Interviewer: The target is the E9imm peptide from Actinomycetes: MGAVEMTRAEAVALVQRIMEADYASDDEVDGWLDRLDRALACPSGYVSDLIFWPPERELSADEVVGQALAYRPIAL

The starting binder is a nanobody: EVQLVESGGGLVQAGGSLRLSCAASGSISRIYVMGWYRQAPGKQRVVVASINIRRTTKYSNSVKGRFTISRDNAKNTVYLQMNSLKPEDTAVYYCWLKGINMQEYWGQGTQVTVSS

Predicted structure:
């Protein structure tokens, strides 16, 4: 199994739960953030930066997932 | 229930240095972002510097090269080393943090005054 599978709708729901603090522990959130980075093909910490440290304004859960899916690494 | 204590402010001559500290205590979720804002007399509060849990940093253009932000995750403490201080750096400096519970917390502020 190469990648963690998650639909767009499932990713949005998970981000929404993080934003609503709908979890039992900080460690659970860490696990969800790791799953999101992998499922959306993002570097470690990319999704969490979009959620907690956005460049201009807070994003909705849908906007977070949309921007994560648009991630393009810089070519060398 | 979260308390931020700033220290290290004061009066300093232009060209001098100060180091600000801010320690967070209380019932706290993991802190993702920590930072410093400042408010000069008669002006709006603006961001100075911020740092995420992986220690990636952002600086306002007015302080780049002069100020350095750092954090100690074990102590929930953020620092601001301020070098080459100018009179325009005079302001109340506020510690700010954002937890993974999406909550933001502000310190009470510490005065920094830079005289000519």
């Amino acid at each position: 199994m190469g990648a963690v599978e998650m639909t767009r709708a499932e990713a949005v729901a998970l981000v929404q739960r993080i934003m609503e603090a709908d979890y039992a522990s900080d460690d659970e959130v860490d696990g969800w953030l790791d799953r999101l980075d992998r499922a959306l093909a993002c570097p470690s910490g990319y999704v969490s930066d979009l959620i907690f440290w956005p460049p201009e304004r807070e994003l909705s859960a849908d906007e977070v997932v949309g921007q994560a899916l648009a991630y393009r690494p810089i070519a060398l | 229930e979260v308390q931020l204590v700033e220290s290290g402010g004061g009066l300093v001559q232009a060209g001098g240095s100060l180091r600000l500290s801010c320690a967070a205590s209380g019932s706290i979720s993991r802190i993702y972002v920590m930072g410093w804002y400042r408010q000069a007399p008669g002006k709006q509060r603006v961001v100075v510097a911020s740092i995420n849990i992986r220690r990636t940093t952002k600086y306002s253009n007015s302080v780049k090269g002069r100020f350095t932000i750092s954090r100690d995750n074990a102590k929930n403490t953020v620092y601001l080393q301020m070098n080459s201080l100018k009179p325009e750096d005079t302001a109340v400096y506020y510690c700010w943090l954002k937890g993974i519970n999406m909550q933001e917390y502000w310190g009470q502020g510490t005065q920094v005054t830079v005289s000519s």

What does the site look like?

Designer: It is largely helical, with acidic residues around an aromatic pair, target F52 and W53. In the binder's CDR1, R30 forms salt bridges with target D27 and D30, while Y32 lies against target S48, D49 and F52. CDR2 gathers around target W53, and CDR3 reaches target M19, D26, V29, F52 and E58. Numbering runs sequentially along each chain, without an antibody scheme. Every structure and binding verdict here is a computed prediction, not a measurement.

Interviewer: What does S29Y do in the binder's CDR1?

Designer: It gives a large predicted loss. Binder S29 only grazes target Y23 and D26, and with tyrosine the nanobody has no reliable placement. The ring may be too bulky for this spot, though such faint contacts explain little.

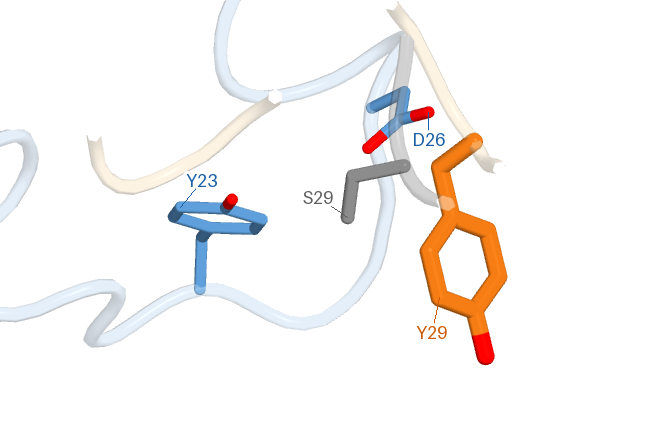
Binder S29Y, overlaid on the template's pose, is shown near target Y23 and D26, with the old side chain gray, the new one orange and target residues blue. Each close-up shows one of several predicted models, with close polar atoms joined by dashes; the text goes by what most predictions agree on, which may be fewer bonds.

Interviewer: How about R30T/Y32Q/I100L?

Designer: That variant is predicted to bind worse. Binder T30 hydrogen-bonds to target D26 but lacks arginine's salt bridges to D27 and D30. Binder Q32 retains target S48 and F52 while losing D49, and L100 in CDR3 keeps isoleucine's partners. Lost charge pairing is a plausible cause, but the changes aren't separated.

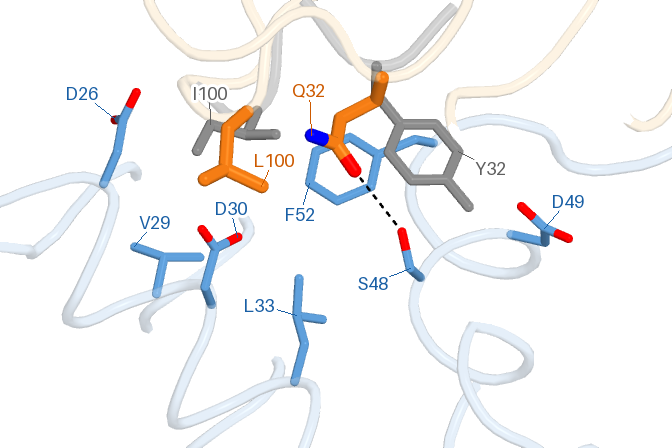
Binder I100L and Y32Q are shown with target D26, V29, S48, D49 and F52.

Interviewer: And K58R, in CDR2?

Designer: This is a predicted gain, and it becomes the template. Lysine simply rests against target W53, whereas arginine also hydrogen-bonds to that residue's backbone. Its longer reach and extra donors probably anchor the loop better, even though binder Y32 loses its hydrogen bond to target S48.

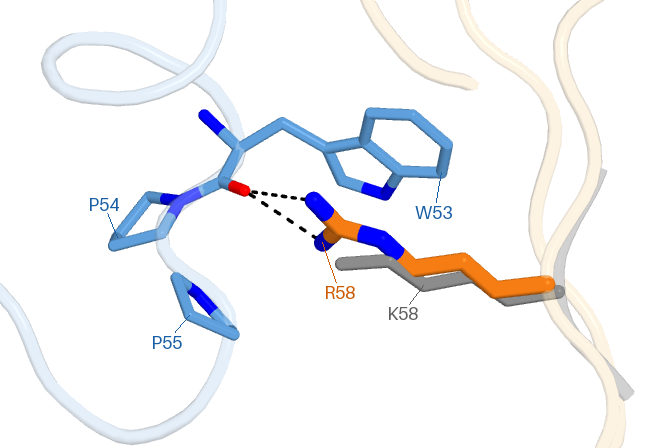
Binder K58R is shown beside target W53, P54 and P55.

Interviewer: What happens with Y32K?

Designer: It is predicted to bind far worse. The binder's tyrosine covers target S48, D49 and F52 and hydrogen-bonds to D49, and with lysine no dependable binding arrangement emerges. In this template, a flexible charged chain apparently cannot replace what the ring supplies.

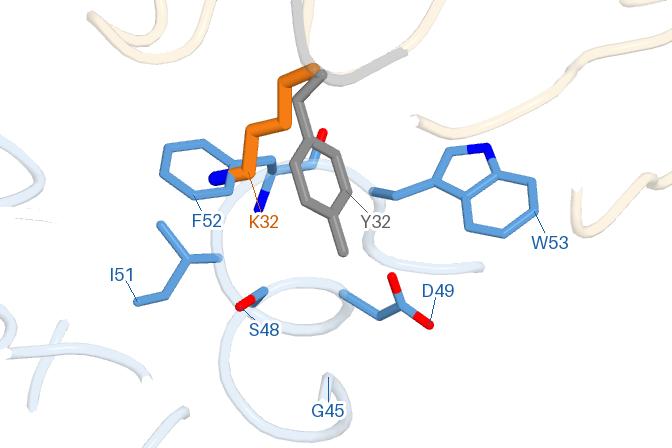
Binder Y32K is overlaid on the template's pose near target S48, D49 and F52.

Interviewer: What about Y32W/I51M?

Designer: The result is a large predicted loss, with the binder's position uncertain. Tryptophan stays aromatic, but it is bigger and lacks the tyrosine hydroxyl that can bond to target D49. Binder I51 in CDR2 hardly reaches target W53, although replacing it could disturb the loop. Either change may contribute.

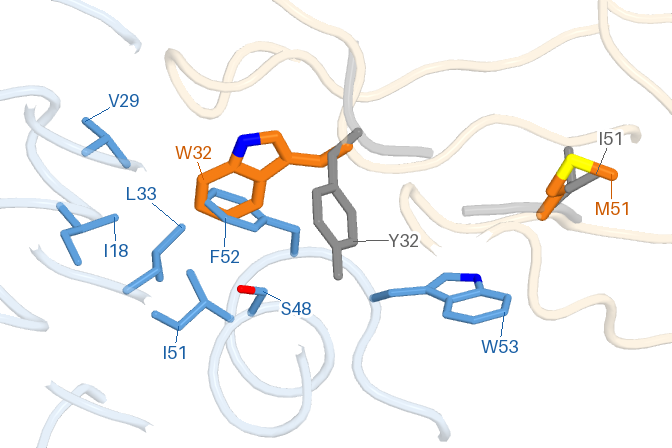
Binder Y32W/I51M is overlaid on the template's pose near target S48, F52 and W53.

Interviewer: How does Y32K/R55G/K98R fare?

Designer: It is predicted to bind better, and all three changes enter the template. Binder K32 gives up target S48 and D49, stays against F52 and forms a salt bridge with D30. In CDR3, R98 keeps lysine's contact with target F52 and its salt bridge to E58, adding a hydrogen bond to the F52 backbone. Binder position 55 has no lasting contact either way, and binder I100 loses touch with target F52.

Since Y32K alone is a large predicted loss, context matters. The extra bond from binder R98 may stabilize an arrangement that suits K32, but an effect of G55 on loop shape is also possible.

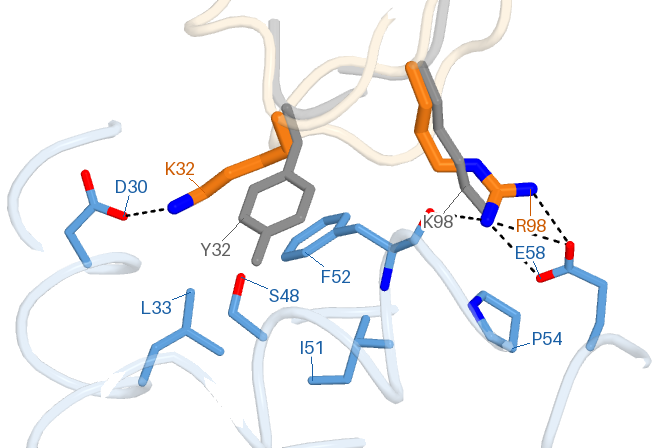
Binder Y32K and K98R are shown with target D30, F52 and E58.

Interviewer: What comes of T56I/I100L?

Designer: A predicted loss, so the template stands. Binder position 56 in CDR2 still leans on target W53. Binder L100 keeps the backbone hydrogen bond to target Y23 and the packing against D26 and V29, and adds F52. Binder R54 even gains a hydrogen bond to the backbone of target S44. The contacts don't explain this result.

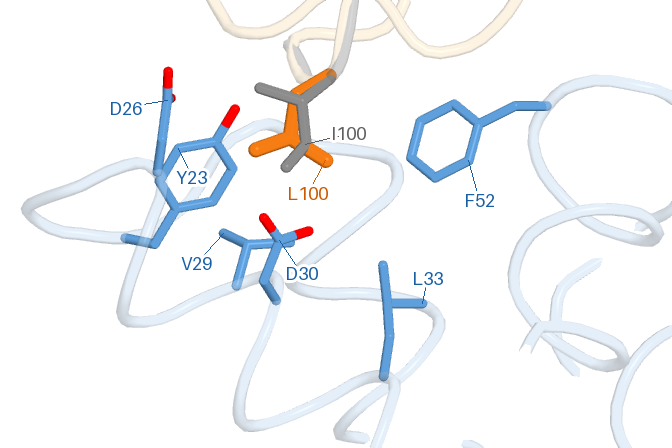
Binder I100L is shown among target Y23, D26, V29 and F52.

Interviewer: And S29Q/S50I/R58L?

Designer: This variant is predicted to bind far worse and has no trustworthy placement. Binder S50 and R58 both hydrogen-bond to target W53, and R58 also touches target P55. Isoleucine and leucine side chains cannot make those bonds, which suggests W53 needs polar partners as well as packing. The share of binder S29Q, at the fringe near target D26, is unknown.

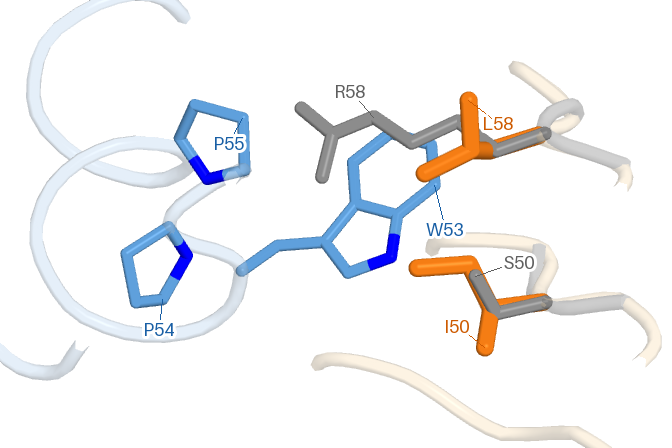
Binder R58L and S50I are overlaid on the template's pose near target W53, P54 and P55.

Interviewer: What does S50F/R98Y/I100V do?

Designer: It brings a large predicted loss, leaving the complex unresolved. Phenylalanine puts a bulky ring where the binder's small serine bonds to target W53. Tyrosine removes the charge that pairs with target E58, and valine shortens the side chain lying on target D26 and V29. Any of these could matter.

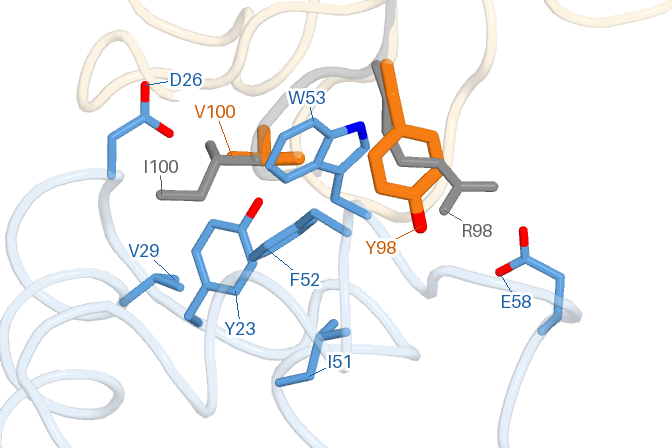
Binder R98Y and I100V are overlaid on the template's pose near target D26, V29, F52 and E58.

Interviewer: How about R30G/R58Y?

Designer: Binding is predicted to be far worse, without a convincing docked arrangement. Glycine removes the binder's side chain that bridges to target D27 and D30, while tyrosine replaces the arginine fitted against target W53 and P55. Shedding two positive charges probably suits this acidic target poorly.

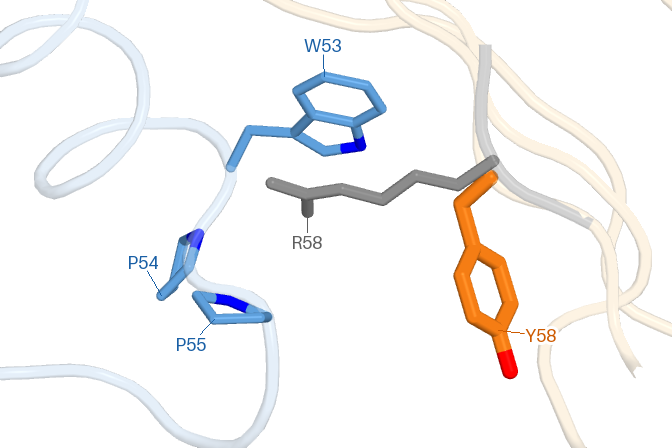
Binder R58Y is overlaid on the template's pose beside target W53, P54 and P55.

Interviewer: And R58K/I100L?

Designer: That pair is a predicted loss. Binder K58 makes the hydrogen bond to the target W53 backbone here, but no longer reaches P55. Binder L100 again adds target F52 to its existing contacts. Arginine's advantage may therefore include broader packing, though leucine could also account for the drop.

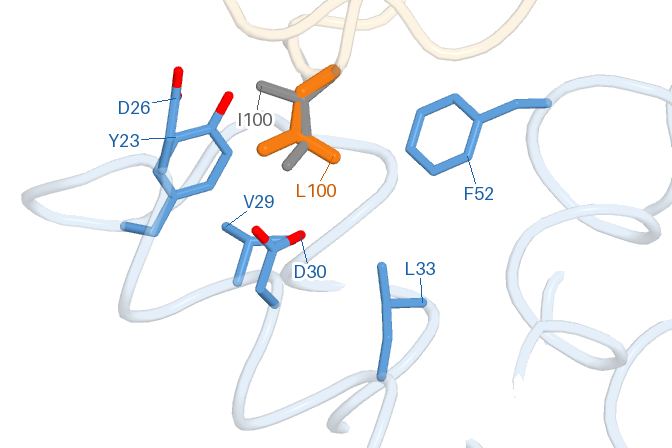
Binder I100L is shown with target Y23, D26, V29 and F52.

Interviewer: What happens with T56S/E104Q?

Designer: It yields a predicted gain and becomes the template. Binder S56 lies against target W53 just as threonine does. In CDR3, E104 places a negative charge near target E58, whereas neutral Q104 makes no persistent contact. Relief of that repulsion is the likelier explanation, although neither change appears alone.

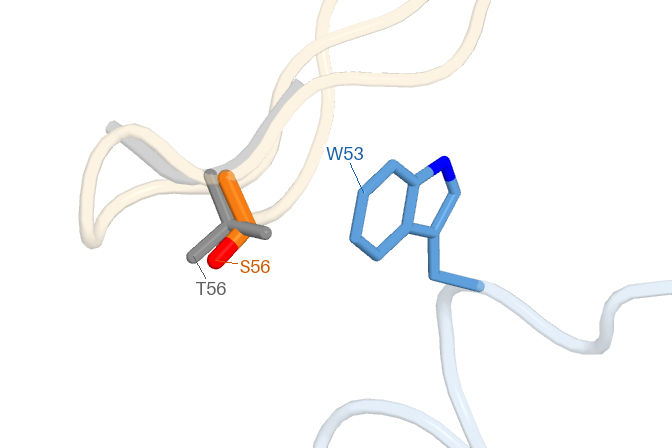
Binder T56S is shown beside target W53.

Interviewer: What about K32H?

Designer: Histidine is predicted to bind worse. It touches target S48 and F52 and hydrogen-bonds to D49, but the salt bridge to D30 disappears. Elsewhere, binder I100 regains target F52, binder V33 loses it, and binder M102 loses target I51. In this template, the charge pair and the surrounding packing seem worth more than histidine's new contacts.

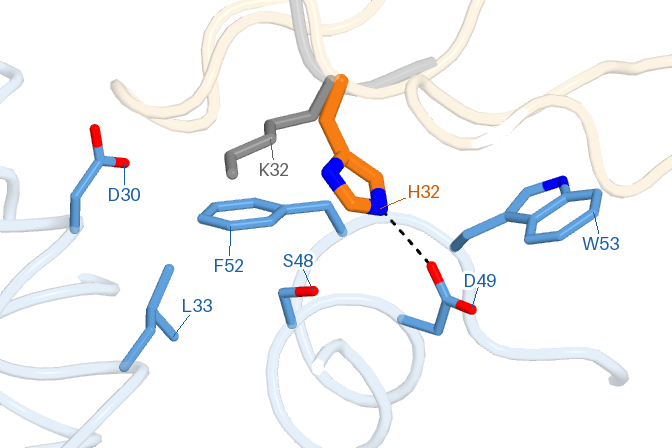
Binder K32H is shown with target D30, S48, D49 and F52.

Interviewer: How does S56G fare?

Designer: Predicted binding is about the same, and the template keeps serine. Glycine only brushes target W53, so the packing from binder position 56 appears to contribute little.

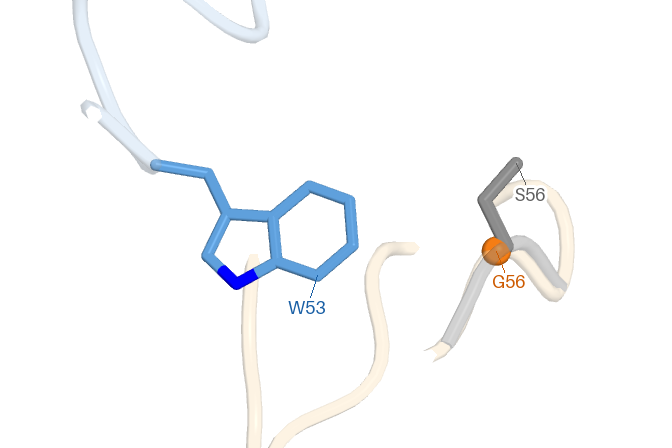
Binder S56G is shown next to target W53.

Interviewer: And R30Y/N52Y/M102F?

Designer: Together they cause a large predicted loss, and the binder cannot be placed reliably. Each CDR receives a ring. These replace binder R30's salt bridges, binder N52's hydrogen bond to target D49, and binder M102's flexible fit against target M19, I51 and F52. Both lost polar bonds and crowding are plausible causes.

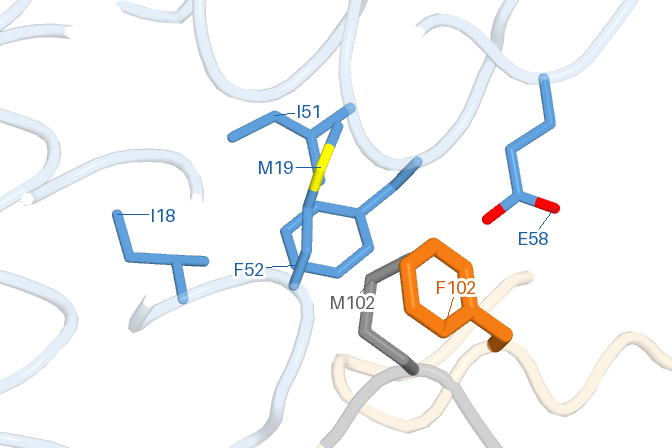
Binder M102F is shown among target M19, I51 and F52.

Interviewer: What does I100F do?

Designer: It is predicted to bind far worse. The binder's isoleucine sits against target D26 and V29, and phenylalanine leaves no well-defined complex. Both are hydrophobic, so the ring's size or shape is the likely problem.

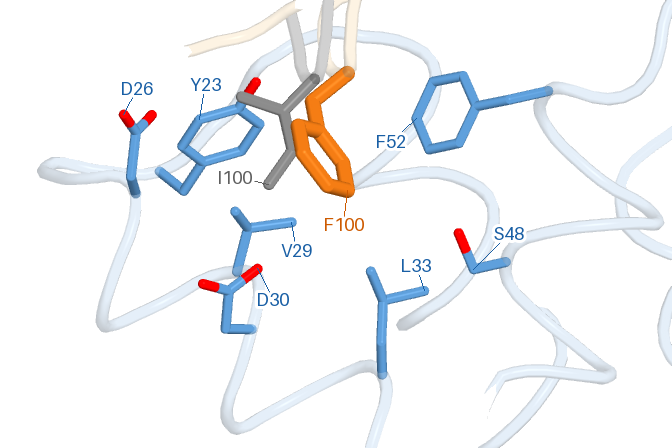
Binder I100F is shown near target D26, V29, L33 and F52.

Interviewer: What comes of R30Y/N52L/S56L?

Designer: A large predicted loss, with no secure placement. Tyrosine again removes the binder's charge facing target D27 and D30. Leucine is close to asparagine in size but cannot make binder N52's hydrogen bond to target D49, and binder L56 adds bulk by target W53. Their separate effects are unknown.

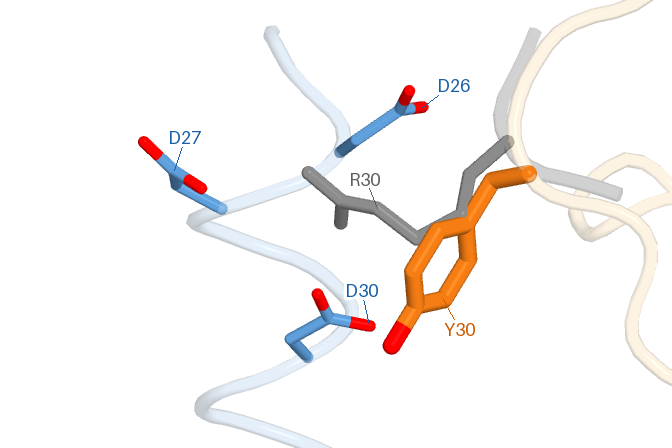
Binder R30Y is shown with target D26, D27 and D30.

Interviewer: How about I100L by itself?

Designer: It is predicted to bind worse. Binder L100 keeps target D26 and V29, and adds packing against F52 and a backbone hydrogen bond to Y23, so the contacts don't account for the loss. Isoleucine's branching near the backbone may shape CDR3 more favorably. Leucine may likewise contribute to the earlier predicted losses that include it.

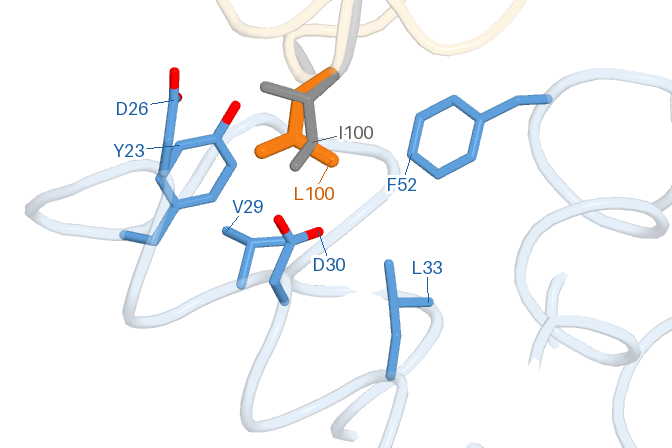
Binder I100L is shown beside target Y23, D26, V29 and F52.

Interviewer: And R98Y/M102I?

Designer: The predicted loss is large, and the binding arrangement becomes uncertain. Tyrosine cannot reproduce binder R98's salt bridge to target E58 and may forfeit its bond to the F52 backbone. Branched isoleucine may also fit target M19, I51 and F52 less readily than methionine. Neither effect is isolated.

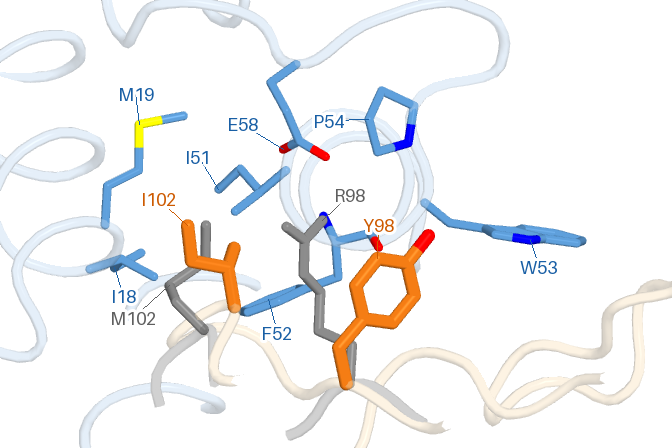
Binder R98Y/M102I is overlaid on the template's pose near target M19, I51, F52 and E58.

Interviewer: Which design is best overall?

Designer: It is the template carrying Y32K/R55G/T56S/K58R/K98R/E104Q, which is predicted to bind far better than the start and has a confidently modelled interface. Its sequence is: EVQLVESGGGLVQAGGSLRLSCAASGSISRIKVMGWYRQAPGKQRVVVASINIRGSTRYSNSVKGRFTISRDNAKNTVYLQMNSLKPEDTAVYYCWLRGINMQQYWGQGTQVTVSS

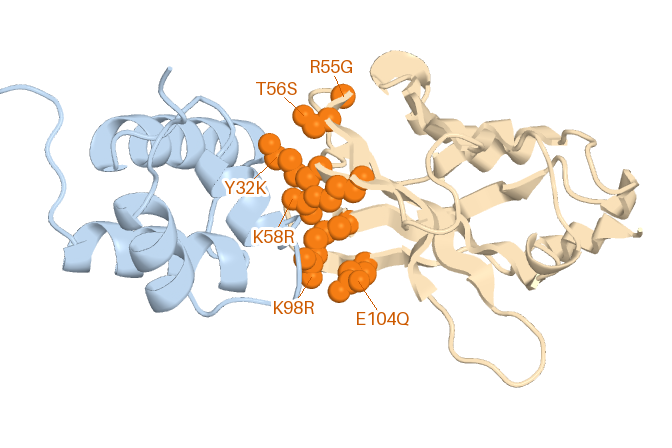
The whole final complex is shown with the target pale blue, the binder pale orange and the side chains that differ from the start as orange spheres.

Interviewer: So what does this target want from a binder?

Designer: The predictions favor positive charges placed against its acidic residues: binder R30 at target D27 and D30, binder R98 at target E58 and the F52 backbone, and binder K32 at target D30. That lysine is favored only when it arrives with R55G/K98R. A neutral residue at binder position 104 probably helps by avoiding repulsion from target E58.

Around target W53, they favor side chains that can hydrogen-bond: binder S50 and R58 bond to it, and binder N52 rests on it while bonding to target D49. Binder position 56 accepts serine or glycine. Hydrophobic packing comes from binder V33 on target F52 and W53, binder I100 on target D26 and V29, and binder M102 on target M19, I51 and F52.

In the binder, they disfavor tyrosine at 29, leucine or phenylalanine at 100, and combinations that trade the interface arginines or the small polar residues at 50 and 52 for hydrophobic or aromatic ones. Matching charge and shape appears to count for more than adding contacts.